A lone aspartate among several arginines marks the binding site examined here, on a DUF1801 domain-containing protein from Alphaproteobacteria. The rest of this surface consists mainly of strands and loops, some containing glycine.

The target sequence was: MTDPASAGDALAAFLAARVRPEHRAIVLRIVADFAAVAPDVTLRMRGGTEKYIPVPVFRLTRDIAAISPSRSAVTLSFTAGASFDDPFHRLGGAGKMSRTIRITRIEDYPTAAVAHYMRQAVAADRAR

The starting design, a 63-residue helical minibinder, was: EEFFEEVVDLVFLAFPGRSRRFLRELRRKLRRFYRRYRRRRGRPGEELEDEMYDIAEDFARER

This is the structural model for those sequences.
């Protein structure tokens, strides 16, 4: 299990270094909502080099989701998203197994859809 | 298999803006590693994921 204090420091560094100020609230909201849906979820910083940011990855028994910031949006990717029921029609992406939801502004954060997808990510991990 | 594909999709998120050629070559390298791993151990898990990330980091550093 990742030390919460160490994970918090790494997340803060990620926000400061790689996330535009207007997108930081989106990232923080995702982290808070995941913690509410899955209290046991851990967050790790994975990937990256000196030139490429490591990204926050959410893990239960395996990695289930990741945050990818860009100039125009924050993307939340679900590793098993191809298996999800999508009643909100907000999942996109071209991955073989993964699907994504793209959030451009905190005001447009689709709380119900994100929570639903997070619950499905948890269910997919438990079904292993 | 589904586990390999899930990990590859995550790894690719860590390298935005890379060419299709870069990603195709990285995928081949990860698949070769995965096949060797399966023959020796047979169990996907955190160690496999961590090694795939390490391979991708080294690959990206070389380019």
């Amino acid at each position: 299990m990742t030390d919460p204090a160490s994970a918090g420091d790494a997340l803060a560094a990620f926000l400061a270094a790689r996330v535009r100020p207007e997108h930081r609230a989106i990232v923080l909201r995702i982290v808070a909502d995941f913690a509410a849906v899955a209290p046991d979820v851990t967050l790790r910083m994975r990937g990256g080099t000196e030139k490429y940011i490591p990204v926050p990855v959410f893990r239960l028994t395996r990695d289930i989701a990741a945050i990818s910031p860009s100039r125009s949006a924050v993307t939340l990717s679900f590793t098993a998203g191809a298996s999800f029921d999508d009643p909100f029609h907000r999942l996109g992406g071209a991955g073989k197994m993964s699907r994504t939801i793209r959030i451009t502004r905190i005001e447009d954060y689709p709380t119900a859809a994100v929570a639903h997808y997070m619950r499905q990510a948890v269910a997919a991990d438990r079904a292993r | 298999e589904e586990f390999f594909e899930e990990v590859v999709d995550l790894v690719f998120l860590a390298f935005p803006g890379r060419s299709r050629r870069f990603l195709r070559e990285l995928r081949r390298k990860l698949r070769r590693f995965y096949r060797r791993y399966r023959r020796r151990r047979g169990r996907p898990g955190e160690e496999l994921e961590d090694e795939m990330y390490d391979i991708a980091e080294d690959f990206a550093r070389e380019r």

All structures and binding effects described here were computed, and none was measured. The binder met the target chiefly through its first and third helices. Each variant carried one substitution in the binder and was compared with the parent, meaning the best design up to that point.

E6I replaced a first-helix glutamate that formed a salt bridge with target R62 and lay against T79 and M97. The variant was a poorer predicted binder. It could not be placed reliably on the target, so its contacts were unknown, but losing the charge pair was a plausible cause.

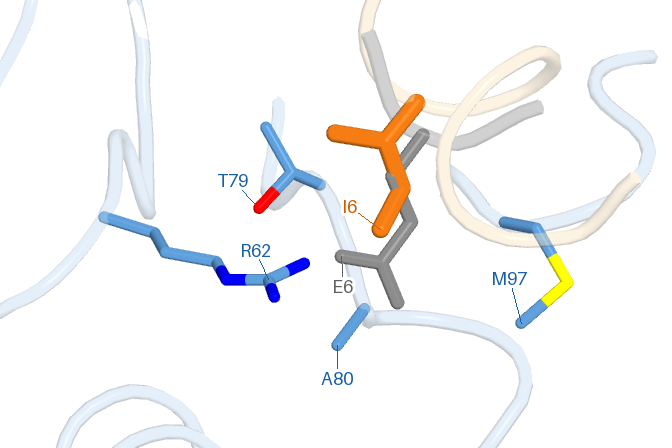
E6I is shown with the old side chain in gray, the new one in orange and target R62, T79, A80 and M97 in blue. In every panel, a dashed line is a polar contact in that particular model; only those that persist from model to model count as bonds in the text.

E57D shortened a third-helix glutamate that rested against target G47. Predicted affinity was essentially unchanged. The aspartate only grazed target G47, G48 and T49, while binder Y53 gained a hydrogen bond to target D63. The longer reach apparently mattered little in this parent, which was retained.

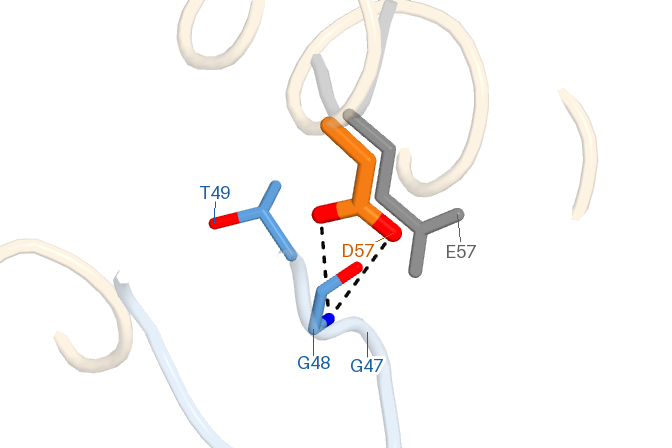
E57D is shown beside target G47, G48 and T49.

A14P altered a first-helix alanine that had only slight contact with target R46, G47 and G48. The substitution was predicted to be harmless but was not kept. Proline settled against target Y52 and I53, and binder R18 came near target K51, another positive charge. The new packing and the repulsion may have offset each other.

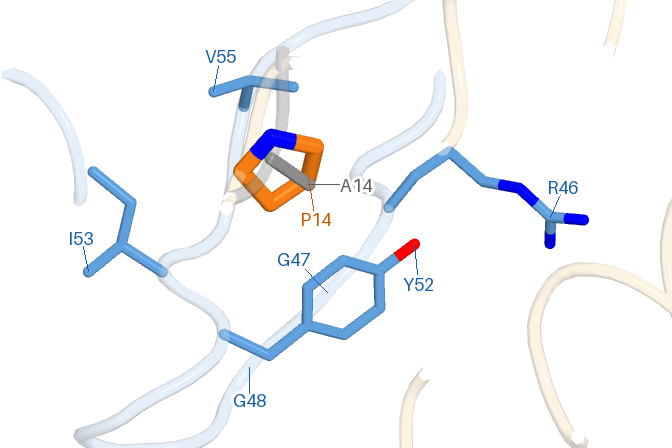
A14P is shown with target R46, G47, G48, Y52, I53 and V55.

E49L removed a third-helix carboxylate that paired with target R59 but also lay near the like-charged D63. The modelled interaction got weaker, and no dependable bound arrangement emerged. The salt bridge was probably worth more than any relief from the neighbouring negative charge.

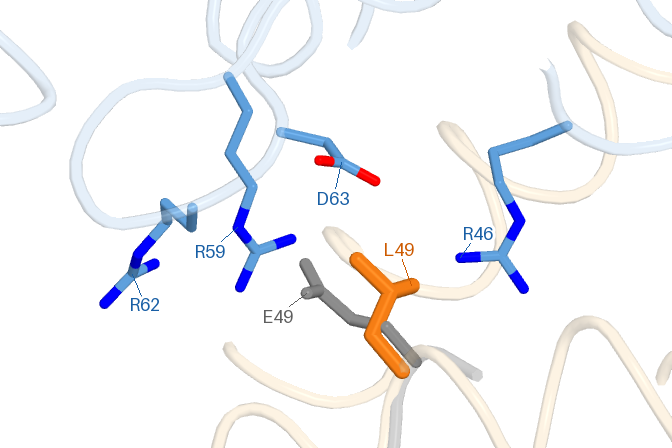
E49L is shown with target R46, R59, R62 and D63.

L13A trimmed a first-helix leucine that lay across target A66, S68 and S77. Predicted binding held steady, and the parent stayed. The alanine's backbone hydrogen-bonded to target S68, binder L10 gained contact with target A65 and A66, and binder D54 paired with target R46, although binder E6 left target T79. These adjustments may have compensated for the smaller side chain.

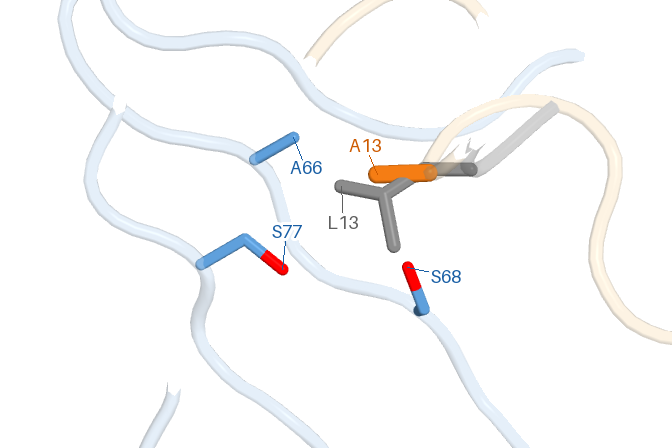
L13A is shown beside target A66, S68 and S77.

Y53W enlarged a third-helix aromatic residue that leaned on target R46. Predicted affinity was much higher, and this variant became the parent. Tryptophan kept the R46 contact, extended to target G47 and V57, and hydrogen-bonded to D63. Elsewhere, binder A14 formed a backbone-to-backbone hydrogen bond with target G48, and binder L10 and E49 gained contact with target A66 and D63, respectively, while binder E46 lost its salt bridge to target R44. The indole probably suited this spot because it combines a broad face for arginine and valine with an NH donor for aspartate.

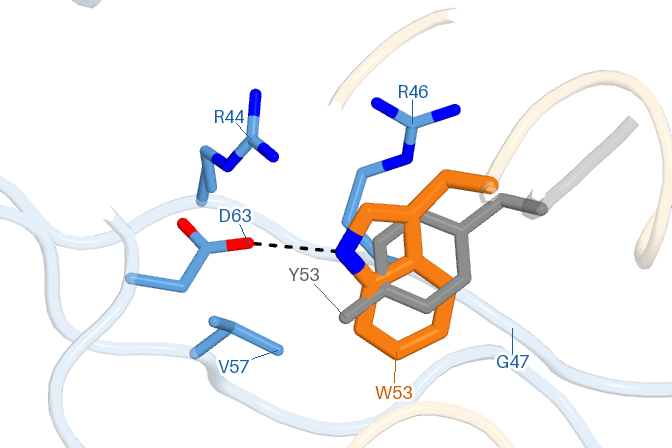
Y53W is shown with target R44, R46, G47, V57 and D63.

E6M replaced the glutamate that, in the new parent, paired with both target R62 and R128 and touched T79 and M97. Predicted binding was weaker. Methionine contacted target T79, A80, M97 and R128 but could form no salt bridge. The binder also lost the hydrogen bond from D9 to the target K96 backbone and the pairing of E49 with target R62. Nonpolar contact seemed an inadequate exchange for charge.

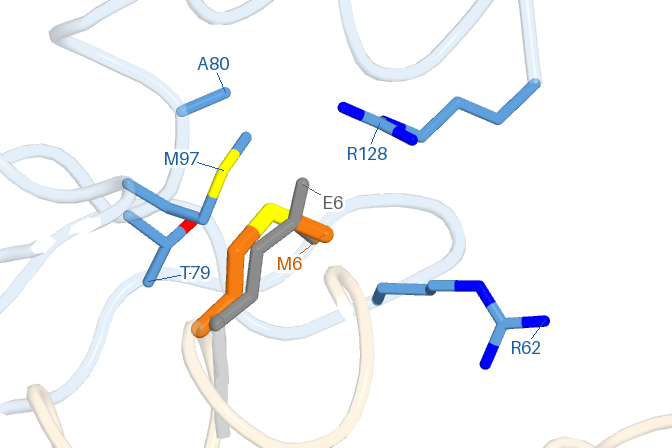
E6M is shown with target R62, T79, A80, M97 and R128.

F15S removed a ring from the loop after the binder's first helix, where it covered target G47, G48 and T49. The modelled interaction was about as strong as before, and the parent was retained. Serine made no persistent contact, while binder A60 came to rest on target T49. The ring therefore appeared dispensable.

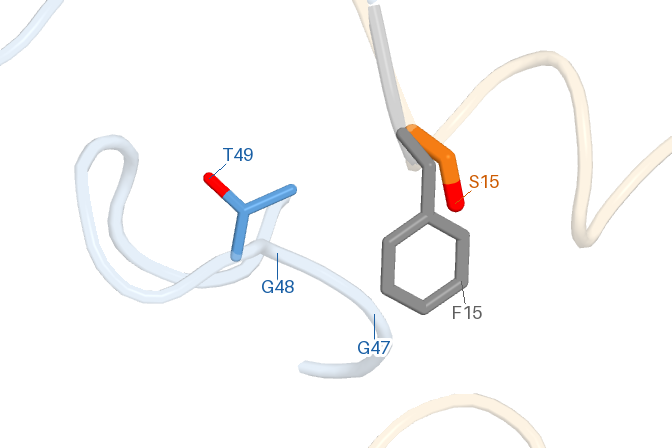
F15S is shown beside target G47, G48 and T49.

E49R reversed the charge of a residue that now paired with target R59 and R62, lay against D63 and hydrogen-bonded to its backbone. This was a far poorer predicted binder, with no trustworthy placement on the target. Arginine presumably turned attraction to R59 and R62 into repulsion, consistent with a heavier penalty than neutral leucine had incurred in the earlier parent.

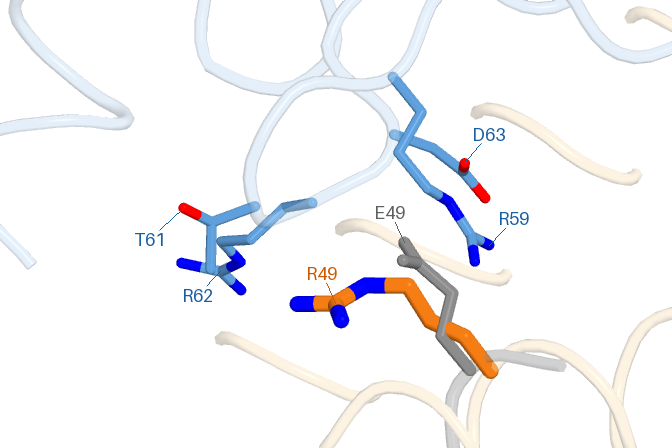
E49R is shown with target R59, T61, R62 and D63.

F15K put lysine in place of the loop phenylalanine lying over target G47 to T49. Predicted affinity was lower. Lysine hydrogen-bonded to the target G48 backbone and binder R18 reached target T49, but salt bridges were lost between binder E49 and target R62 and between binder D50 and target R59. Since serine had been tolerated, the likelier problem was the added positive charge near a basic surface, rather than the missing ring.

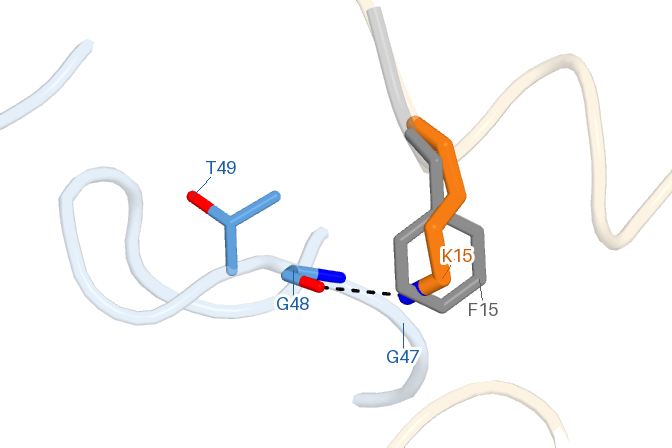
F15K is shown beside target G47, G48 and T49.

D50R reversed a third-helix charge that engaged target R44, R46 and R59. The substitution was predicted to be very harmful. The arginine found no lasting partner, and binder L13, A14 and E49 lost their respective links to target S68, G48 and R62. Repulsion from the arginine cluster probably disturbed the wider interface.

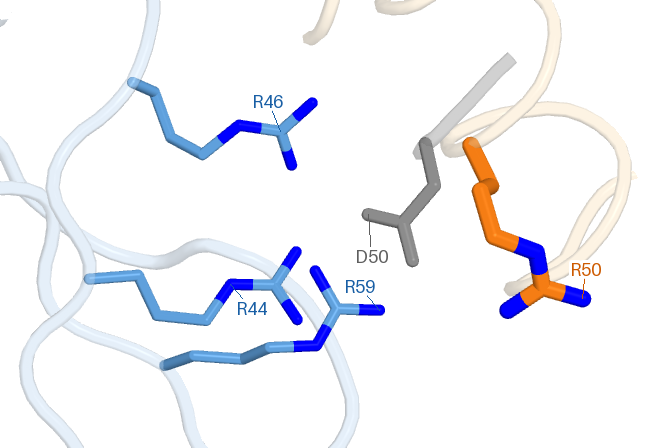
D50R is shown with target R44, R46 and R59.

D9E lengthened a first-helix aspartate that hydrogen-bonded to the backbone of target K96, M97 and S98 and to the S98 side chain. The modelled interaction got stronger, and the substitution was carried forward alongside W53. Glutamate preserved those bonds and also lay along target G95, K96 and M97. Its extra methylene probably let the carboxylate sit more comfortably against the loop's backbone NH groups. That apparently outweighed the loss of contacts from binder L10, L13 and E46 to target A66, S68 and R59, respectively.

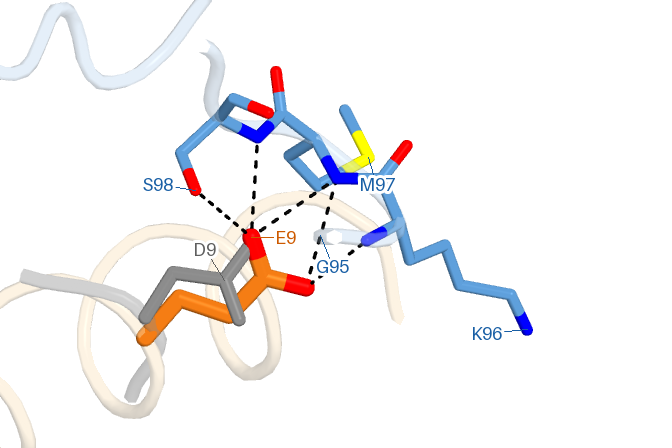
D9E is shown with target G95, K96, M97 and S98.

V7T introduced a hydroxyl at a first-helix valine that only brushed target R62. The result was a poorer predicted binder. Threonine hydrogen-bonded to R62, and binder L10 regained contact with target A66, so the contacts did not explain the decline. One possibility was that the hydroxyl was unfavourable within the binder's own fold.

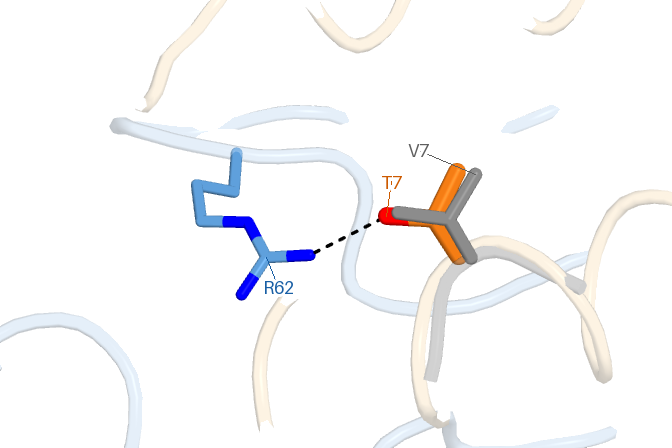
V7T is shown beside target R62.

E46G removed the side chain of a third-helix glutamate that by now had only marginal contact with target R59, T61 and R62. The substitution was predicted to be helpful and joined E9 and W53 in the parent. The glycine's backbone hydrogen-bonded to target R59. Removing a poorly engaged side chain may have let the arginine approach the main chain, enough to offset glycine's usual cost in a helix.

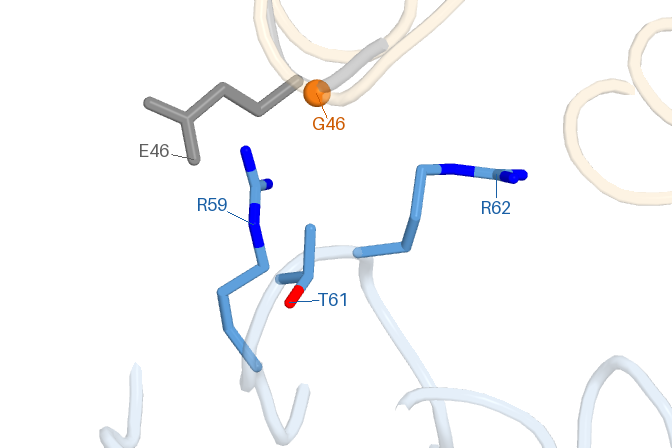
E46G is shown with target R59, T61 and R62.

E6M was then tested in this parent, where the glutamate still paired with target R62 and R128 and touched M97. Predicted binding was again weaker. Methionine lay against target T79, A80 and M97, but the binder lost both the G46 hydrogen bond to target R59 and the E49 salt bridge to target R62. The recurrence suggested that E6 helped to organise neighbouring interactions as well as making its own.

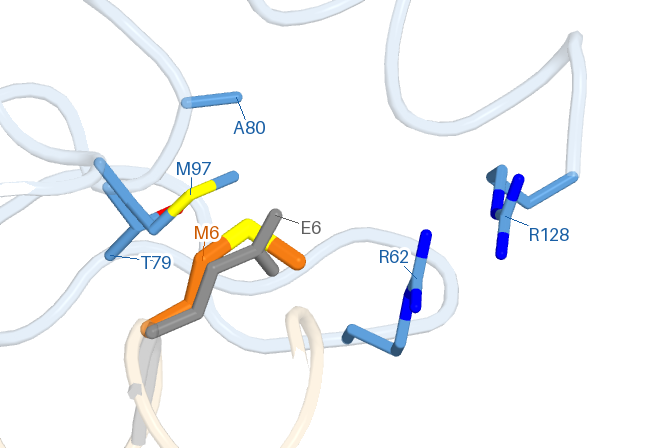
E6M is shown in the G46 parent with target R62, T79, A80, M97 and R128.

E6H offered a polar ring in place of the same glutamate, the partner of target R62 and R128. Predicted affinity was much lower. Histidine retained only the contact with target M97. Like isoleucine and methionine, it lacked a negative charge, which probably explained why polarity alone did not suffice.

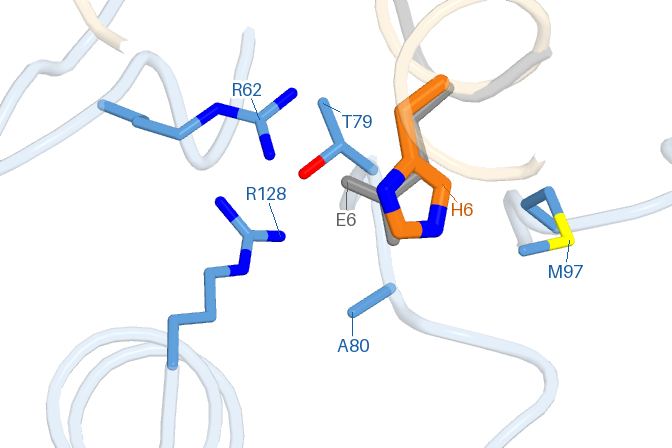
E6H is shown with target R62, T79, A80, M97 and R128.

E9D restored the shorter acid where glutamate ran along target G95 to M97 and hydrogen-bonded to the K96 to S98 backbone and the S98 side chain. The modelled interaction got weaker. Aspartate still touched and hydrogen-bonded to S98 but no longer held the backbone, supporting the inference that reach mattered here.

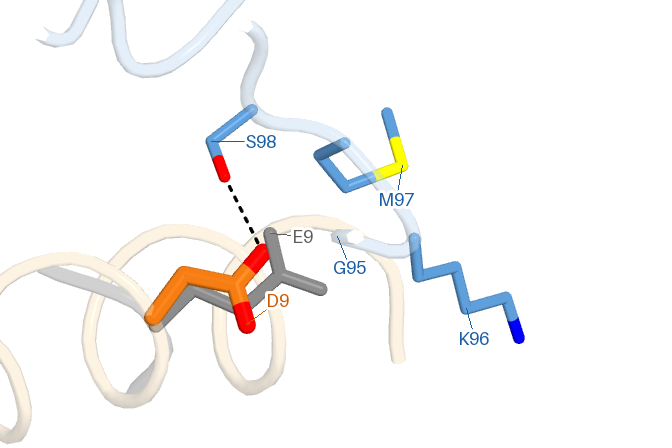
E9D is shown with target G95, K96, M97 and S98.

E9Q kept the length but removed the charge of the glutamate bound to the target's G95 to S98 loop. Predicted binding was far weaker. Glutamine merely skimmed the loop, and binder E5 lost contact with target K96. A neutral amide is a weaker hydrogen-bond acceptor than a carboxylate, so this loop seemed to need charge as well as length.

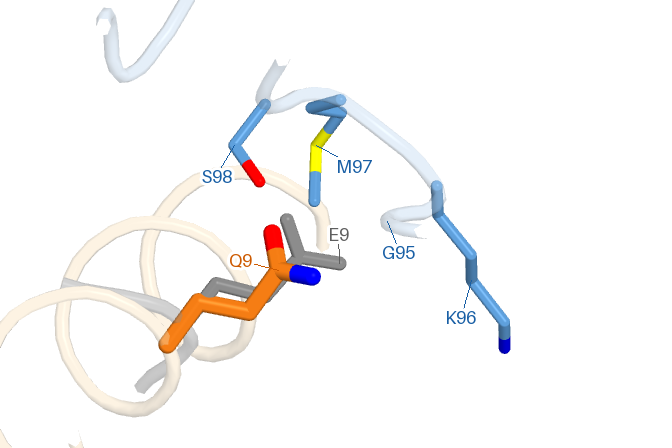
E9Q is shown with target G95, K96, M97 and S98.

The best design overall combined Y53W, D9E and E46G. It was a far better predicted binder than the starting design, and its interface was modelled with confidence.

Its sequence was: EEFFEEVVELVFLAFPGRSRRFLRELRRKLRRFYRRYRRRRGRPGGELEDEMWDIAEDFARER

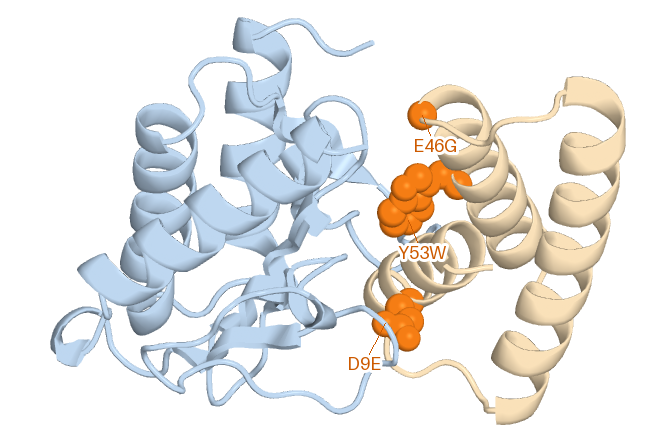
The final complex is shown with the target in pale blue, the binder in pale orange and the side chains that differ from the start as orange spheres.

Taken together, the predictions favoured a binder that met this basic surface with well-placed carboxylates: E6 for target R62 and R128, E49 for target R59 and R62, and D50 for target R44, R46 and R59. Binder position 9 favoured glutamate, long enough and suitably charged to hold the target's K96 to S98 backbone. Position 53 favoured tryptophan, spanning target R46, G47 and V57 while donating a hydrogen bond to D63, and position 46 did better with glycine, whose backbone met target R59. Binder positions 13, 14, 15 and 57 each tolerated a change without predicted gain. The predictions argued against removing the charge at binder positions 6, 9 or 49, against placing a positive charge at 15, 49 or 50, and against threonine at 7, where even a new hydrogen bond came with weaker modelled binding.